# Reading the interface of a minibinder against a DDT domain-containing protein

The starting design is an 85-residue minibinder with five strands and a helix, modelled against a DDT domain-containing protein from Euteleosteomorpha, possibly just one domain of it.

Target: MLMKAVEARKKAEERERLRQEKRDEKRLNKERKLELRRLELEIARELKKPNEDMCLADHKPLPEFSRIPGLILPGGAVSDCLMLMQFLRGFGKVLGFDVGVDVPTLGMLQEGLLNVGDSMGHVQDLLVRLLSLAVCDPGLPPGHKTKTMLGDHLTNVGINRDNVSEVLQMYMGAHCGQTDLAELALSLKTKAFQAHTPTQKASILGFLANELACSKSVVR

Starting design: GEDEFDIEFVRELPDGRRLYRVSNPEYEFYLILSMNEDGNLILRLFDEDGRTVLALEIPPIPVPLPTLLEGVKGFAARQARLMRR

Computed backbone of the complex, before any changes:
């Protein structure tokens, strides 16, 4: 059983790391502040209010949205999609992704989360990749079942579209019992990933991205 | 409770980019939206210190702008939780 001595050592190591990061972050923050300062000066020239662009009450339309009527992803799911896309762009290379090819577009995520066309398979493959990484690092907490129904250890079981829901249930059941995802984690015992709502599936992908953001490979 | 964020349009910049403020009582972010020559949406979110916390180039959006902005509000709330810890 881990004891207070191990926790004290980890806490001391964490404090040393945080102190170093704080100094580096302070210097980087000054540089970022200068960049934002330049942007603020450009914005301040606009905010002097000599023109009335806002008083026209029209914003020019950005590119038109989906050509598939009724395939409108809810805003909460969009939030998870944006986080997933940003995470993969920032850390995907460290995790073995080809960032130029493997980062999904928002359109592919929308269609896949709504179970439309080939995009459903692409989302399942993304789930498989994320879960395969997560079961190895951070992995499951101590004291949780680590073997599938067929007896294969999670780190060795070659995760695929057919078994991903079982492995996902085991992973989320171990991590989410005291979180707002507890009910979603329990639902995986009776419902496959693809049978969930777009919002629930986006939450699962977002959860896995957060898990990997805290992994040893990403945190260093 | 959740961190509730408001998003407000501030103004259009001289180069045609749009500036939004995304804020709650504890945190303030700045969202800049633009469209490049390929028609892709450029989406950048900055924190108060000027750090870029979201930077994406998105092909033509499959969702309406209000839904995208709701997504940005949710992203900001998640970012604020990480910064609080």
């Amino acid at each position: 059983m881990l004891m207070k001595a191990v926790e004290a050592r980890k806490k001391a190591e964490e404090r040393e790391r945080l102190r170093q990061e704080k100094r580096d972050e302070k210097r980087l923050n000054k540089e970022r502040k200068l960049e934002l300062r330049r942007l603020e000066l450009e914005i301040a020239r606009e905010l002097k209010k000599p023109n009335e662009d806002m008083c026209l009450a029209d914003h020019k339309p950005l590119p038109e949205f989906s050509r598939i009527p009724g395939l409108i992803l809810p805003g909460g799911a969009v939030s998870d999609c944006l986080m997933l896309m940003q995470f993969l762009r920032g850390f995907g290379k460290v995790l073995g992704f080809d960032v130029g090819v493997d980062v999904p577009t928002l359109g592919m995520l929308q269609e896949g989360l709504l179970n439309v066309g080939d995009s459903m398979g692409h989302v399942q493959d993304l789930l498989v990749r994320l879960l395969s990484l997560a079961v190895c690092d951070p992995g499951l907490p101590p004291g949780h079942k680590t073997k599938t129904m067929l007896g294969d250890h999670l780190t060795n079981v070659g995760i695929n579209r057919d078994n991903v829901s079982e492995v996902l249930q085991m992973y989320m059941g171990a991590h989410c019992g005291q979180t707002d995802l507890a009910e979603l984690a329990l639902s995986l015992k009776t419902k496959a990933f693809q049978a969930h709502t777009p919002t629930q599936k986006a939450s699962i992908l977002g959860f896995l991205a957060n898990e990997l953001a805290c992994s040893k490979s990403v945190v260093r | 409770g959740e961190d509730e964020f408001d998003i407000e349009f501030v103004r259009e910049l001289p180069d045609g980019r749009r500036l939004y403020r995304v804020s709650n009582p504890e945190y303030e972010f700045y969202l800049i939206l633009s469209m490049n020559e390929d028609g892709n949406l450029i989406l950048r979110l900055f924190d108060e210190d000027g750090r870029t916390v979201l930077a994406l180039e998105i092909p033509p959006i499959p969702v309406p702008l209000p839904t995208l902005l709701e997504g940005v509000k949710g992203f900001a709330a998640r970012q604020a939780r990480l910064m609080r810890r």

Every structure here is computed, and each effect on binding is a model's judgment of the interface, not a measurement.

The binder's fifth strand lies along a target helix. Its Leu54 rests on target Gln86, its Ala55 backbone hydrogen-bonds to target Gln86 and Arg89, and its Leu56 meets target Leu82 and Met85. Binder Ile58, Pro59 and Pro62 continue along the target's surface between Thr105 and Gln110. From the binder's helix, Phe75 covers target Leu82 and Met83, while Arg78 forms a salt bridge with target Asp80.

All mutations are in the binder. Each mutant is made from, and compared with, the current lead, which is initially the starting design.

## The binder's sheet and helix

What does R51Q do in the loop before the fifth strand?

Prediction: It is tolerated, with no gain. Neither side chain holds a steady target contact, so the charge seems dispensable. The current lead stays.

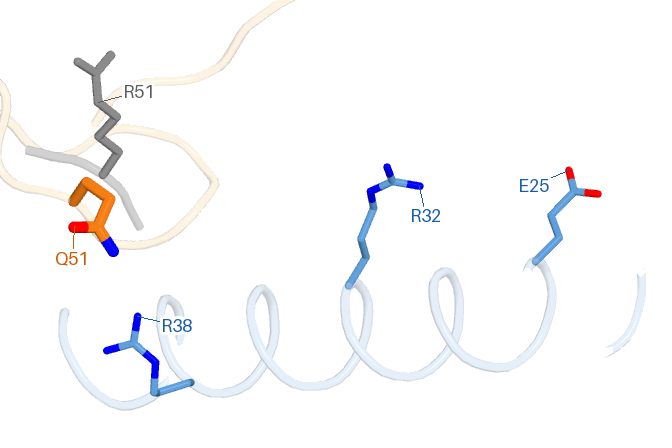
R51Q with target Glu25, Arg32 and Arg38; in close-ups the old side chain is gray, the new one orange and target residues blue. These views use one predicted model apiece and draw its polar contacts as dashes; some don't hold up in repeat predictions, and the text doesn't count them.

How does G71Q, in the helix, fare?

Prediction: It is expected to reduce affinity sharply. Binder Gly71 grazes target Gly75, Val78, Ser79 and Leu82, and the mutant cannot be placed reliably. The helix probably sits too close here to admit glutamine.

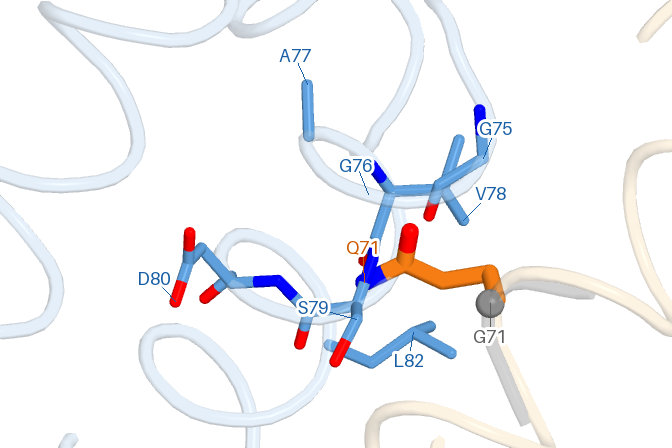
G71Q overlaid on the earlier pose, with target Gly75, Val78, Ser79 and Leu82.

What follows from R17K + L54Q, in the second and fifth strands?

Prediction: The pair is highly damaging, leaving no dependable pose. Binder Arg17 has no steady contact, whereas Leu54 lies against target Gln86. A polar side chain at 54 may weaken that packing, but the two effects cannot be separated.

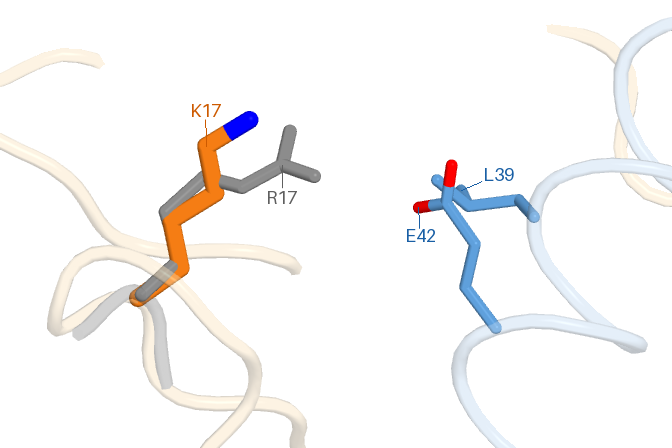
R17K overlaid on the earlier pose, with target Leu39 and Glu42.

What is the effect of R18P in the second strand?

Prediction: Predicted binding is reduced, and the pose becomes uncertain. Binder Arg18 has no lasting target contact to lose. Proline lacks a backbone NH and may disturb the sheet itself.

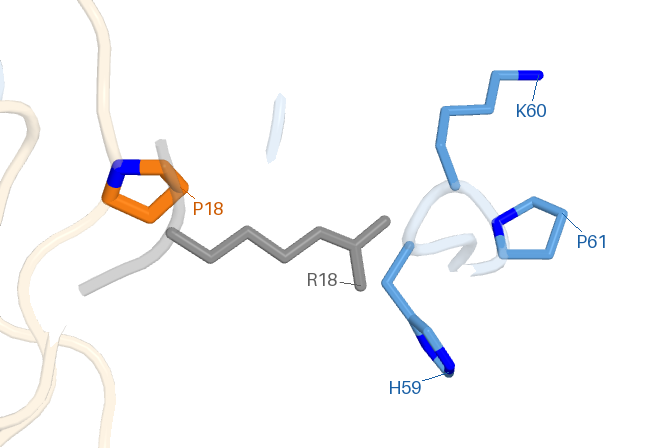
R18P overlaid on the earlier pose, with target His59, Lys60 and Pro61.

What happens with L56Y in the fifth strand?

Prediction: Predicted binding is greatly reduced. Binder Leu56 nestles against target Leu82 and Met85, while the mutant finds no convincing placement. Tyrosine's larger, hydroxyl-tipped ring probably fits this hydrophobic spot poorly.

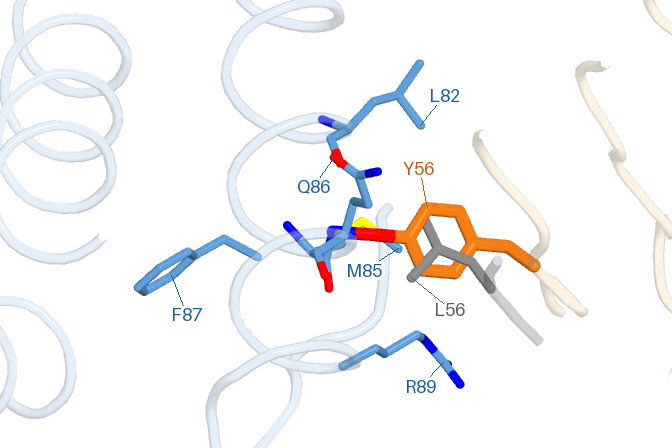
L56Y with target Leu82, Met85, Gln86 and Arg89.

How does R18A + R78N, in the second strand and helix, compare?

Prediction: Predicted binding is essentially unchanged, and the pair is not kept. Binder Ala18 makes no steady contact, and its acceptance suggests that proline itself was the earlier problem. Binder Asn78 gives up the salt bridge to target Asp80 but still touches target Met83, so that bridge appears optional.

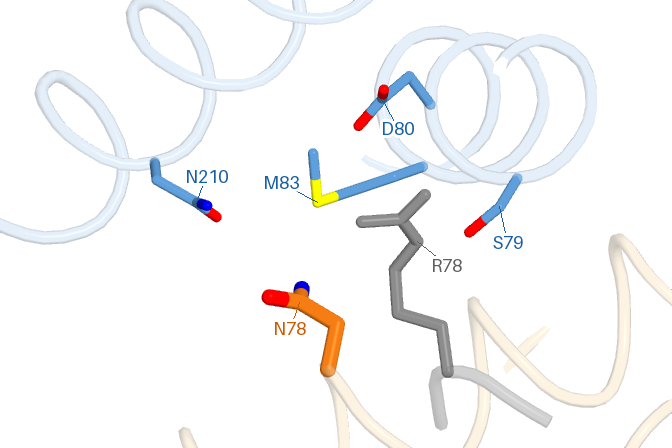
R78N with target Ser79, Asp80, Met83 and Asn210.

What does L65P do in the helix?

Prediction: It is expected to reduce affinity. Binder Leu65 has no steady target contact at this stage, yet the mutant's pose is unreliable. Proline may alter how the helix leaves the preceding loop.

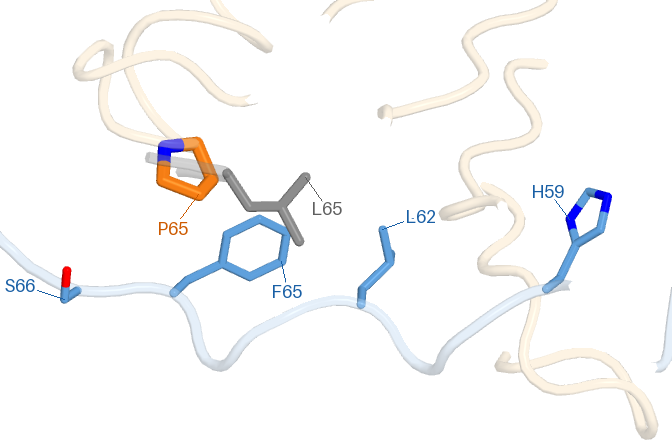
L65P with target His59, Leu62, Phe65 and Ser66.

## The first and fifth strands and a nearby loop

What comes of L13N in the first strand?

Prediction: It is expected to enhance affinity and becomes the current lead. Neither leucine nor asparagine contacts the target steadily here, so the contacts do not explain the gain.

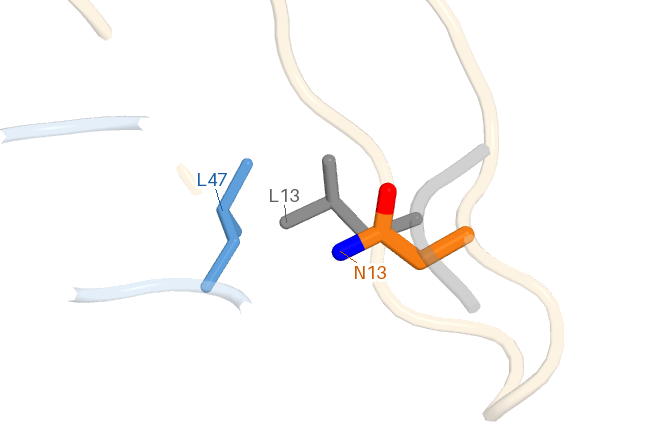
L13N with target Leu47, the old binder overlaid on the new pose.

What about E48P + L54M, in a loop and the fifth strand?

Prediction: Predicted binding is greatly improved, and both mutations carry forward. Binder Pro48 only brushes target Leu39, as glutamate did. Binder Met54 packs against target Leu82, where leucine met target Gln86.

Elsewhere, binder Asn13 and Arg17 gain hydrogen bonds to the backbones of target Leu47 and Glu46, respectively, and binder Ile32 settles against target Glu46. Flexible methionine may reach a better hydrophobic partner and proline may steady the loop, but neither can be credited alone.

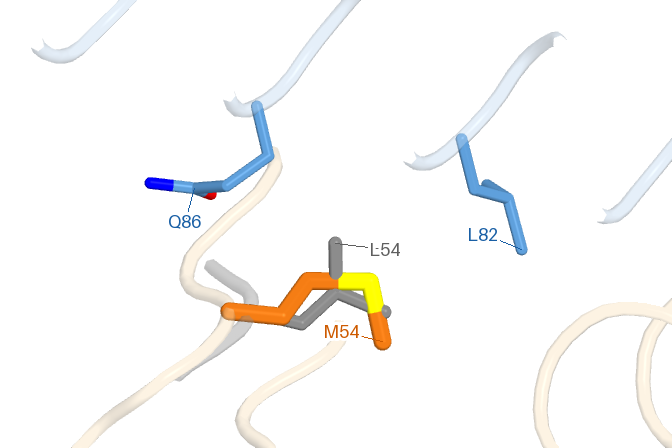
L54M with target Leu82 and Gln86.

## The helix and the loops

How does R78F, in the helix, fare?

Prediction: It is strongly damaging. Binder Phe78 lies against target Met83 and Asn210, without the salt bridge to target Asp80. Distant contacts also rearrange, with binder Arg17 and Ile32 both leaving target Glu46. Since the Asn78 mutant lost the same bridge harmlessly, the likelier cause is a bulky hydrophobic ring at a partly polar site.

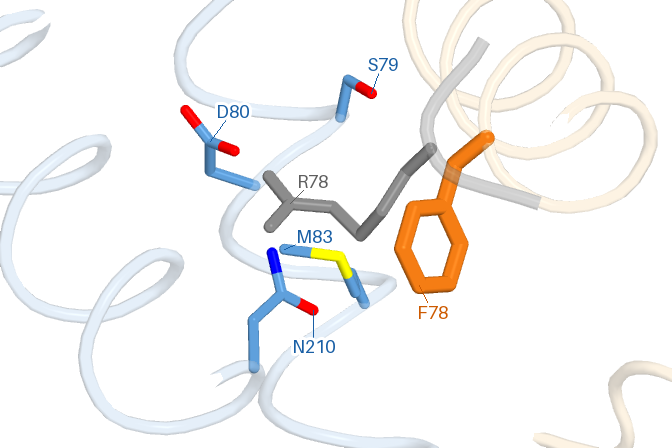
R78F with target Ser79, Asp80, Met83 and Asn210.

What follows from D15N + F75R, in a loop and the helix?

Prediction: The pair is expected to reduce affinity severely, and no trustworthy pose emerges. Binder Asp15 only skims target Leu47, His59 and Lys60, whereas Phe75 covers target Leu82, Met83 and Gln86. Placing a charge on that largely hydrophobic patch is the more plausible cause, though it is not tested alone.

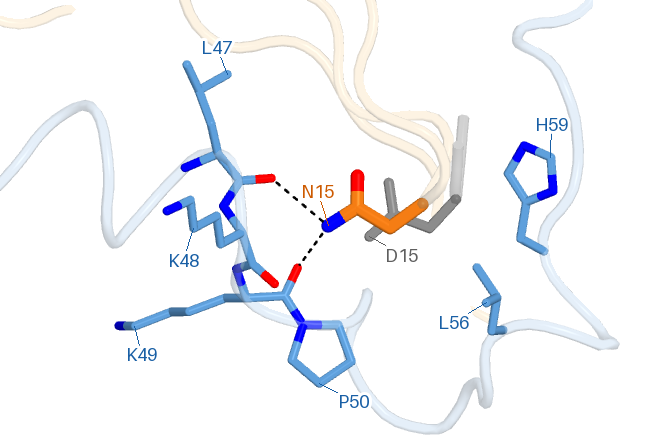
D15N with target Leu47, His59 and Lys60.

What does I61P do in the loop after the fifth strand?

Prediction: It is advantageous and joins the current lead. Binder Ile61 touches target Phe65, while Pro61 rests on target Leu106. The gain comes despite binder Arg17 losing target Leu47 and binder Leu19 losing target Ile43. Four consecutive prolines may stiffen this loop into a shape that suits the surface.

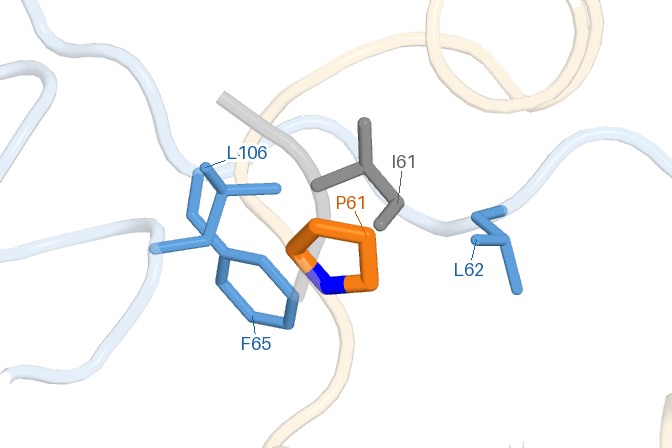
I61P with target Leu62, Phe65 and Leu106.

What is the effect of D15G in the loop after the first strand?

Prediction: It is tolerated but not adopted. Binder Asp15 has no steady contact in the current lead. Gly15 forms a backbone-to-backbone hydrogen bond with target Asp58 in a shifted pose, without net benefit.

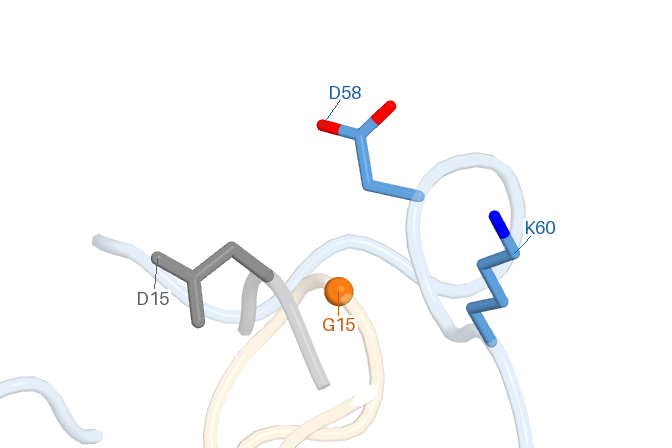
D15G with target Asp58 and Lys60, the old binder overlaid on the new pose.

## The helix face and the strands

How does E8L + F75L, in the first strand and helix, compare?

Prediction: Predicted binding is reduced. Binder position 8 loses its faint contact with target Met54. Binder Leu75 keeps the backbone hydrogen bond to target Ser79 and the packing on target Leu82 and Met83, but no longer reaches target Gln86. Binder Met54 now touches that glutamine, while binder Ala55 loses its hydrogen bond to it. Leucine may cover too little surface at 75, although E8L could contribute.

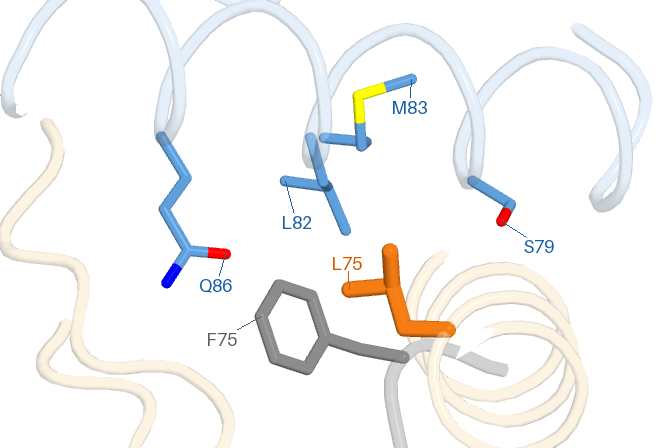
F75L with target Ser79, Leu82, Met83 and Gln86.

What happens with F75Y in the helix?

Prediction: Predicted binding is about unchanged, so phenylalanine stays. Binder Tyr75 preserves the contacts with target Ser79, Leu82, Met83 and Gln86. The aromatic ring seems to be what counts.

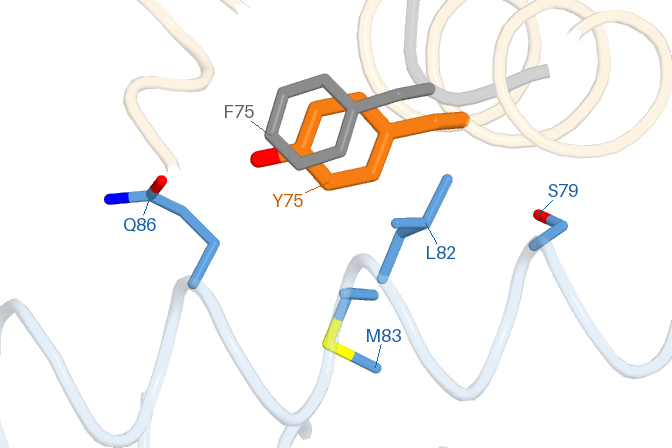
F75Y with target Ser79, Leu82, Met83 and Gln86.

What comes of F9Y + G74H, in the first strand and helix?

Prediction: The pair is very damaging. Binder Phe9 and Gly74 have only glancing contacts, whereas Tyr9 hydrogen-bonds to target His59 and His74 presses on target Gly75 and Gly76. The pose moves, pulling binder Phe75 off target Leu82 and Gln86, and binder Arg78 off target Met83. Histidine may wedge the helix away, but neither mutation is isolated.

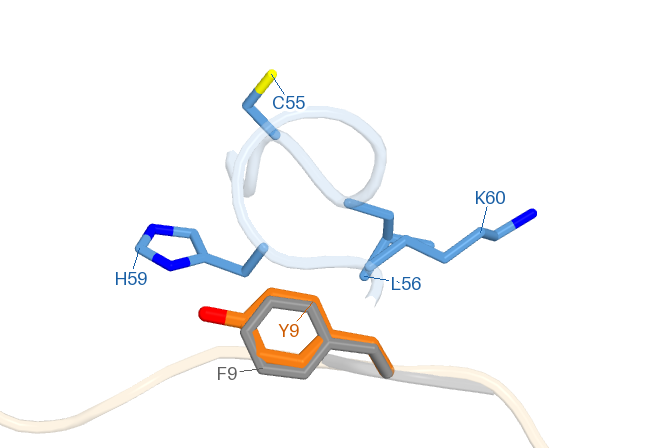
F9Y with target Cys55, Leu56, His59 and Lys60, the old binder overlaid on the new pose.

What does A55D do in the fifth strand?

Prediction: It is tolerated, without improving on the current lead. In a shifted pose, the binder backbone here keeps its hydrogen bond to target Gln86 and adds one to target Arg89. Backbone bonding may explain why the side chain matters little.

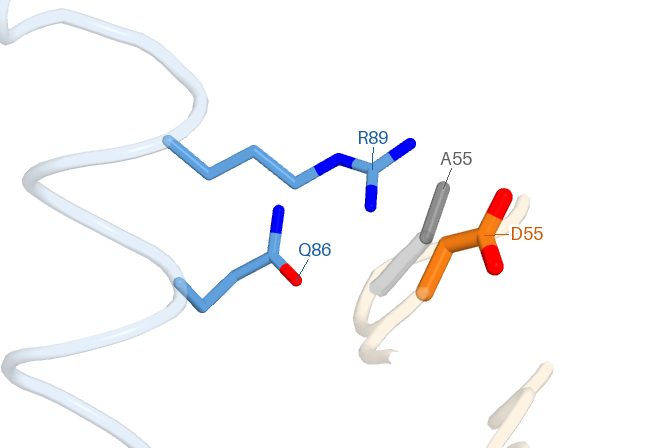
A55D with target Gln86 and Arg89.

How does R21K, in the second strand, fare?

Prediction: Predicted binding is much the same, and the mutation is not kept. The pose shifts, but neither basic side chain engages the target steadily.

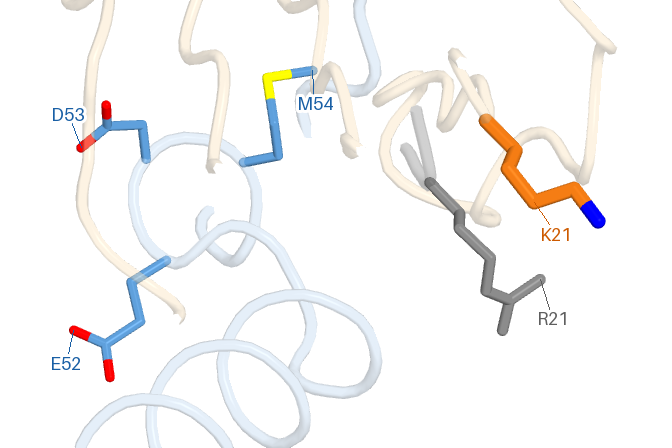
R21K with target Glu52, Asp53 and Met54.

## The whole interface

The best design carries L13N + E48P + L54M + I61P. Its modelled interface is confident, and its predicted binding is far better than the starting design's.

Final design: GEDEFDIEFVRENPDGRRLYRVSNPEYEFYLILSMNEDGNLILRLFDPDGRTVMALEIPPPPVPLPTLLEGVKGFAARQARLMRR

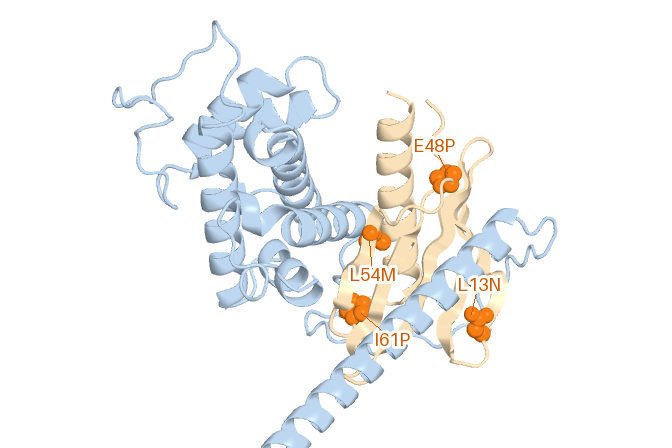
The final complex, with the target pale blue, the binder pale orange and side chains that differ from the start as orange spheres.

The predictions favor hydrophobic cover over target Leu82, Met83 and Met85, supplied by binder Met54, Leu56 and an aromatic ring at 75. The backbone of binder position 55 should remain within hydrogen-bonding reach of target Gln86. They also favor a proline-rich binder loop over target Phe65 and Leu106.

The target's Glu42 and Glu46 are met by polar and basic partners: in the final model, binder Asn13 and Arg17 engage the former and binder Arg11 the latter. Binder position 78 accepts arginine or asparagine.

The predictions argue against tyrosine at binder position 56, phenylalanine at 78 and proline at 18 or 65. Glycine is best kept at 71, where the helix approaches the target closely. Evidence from paired mutations also cautions, less firmly, against glutamine at 54, histidine at 74 and arginine or leucine at 75.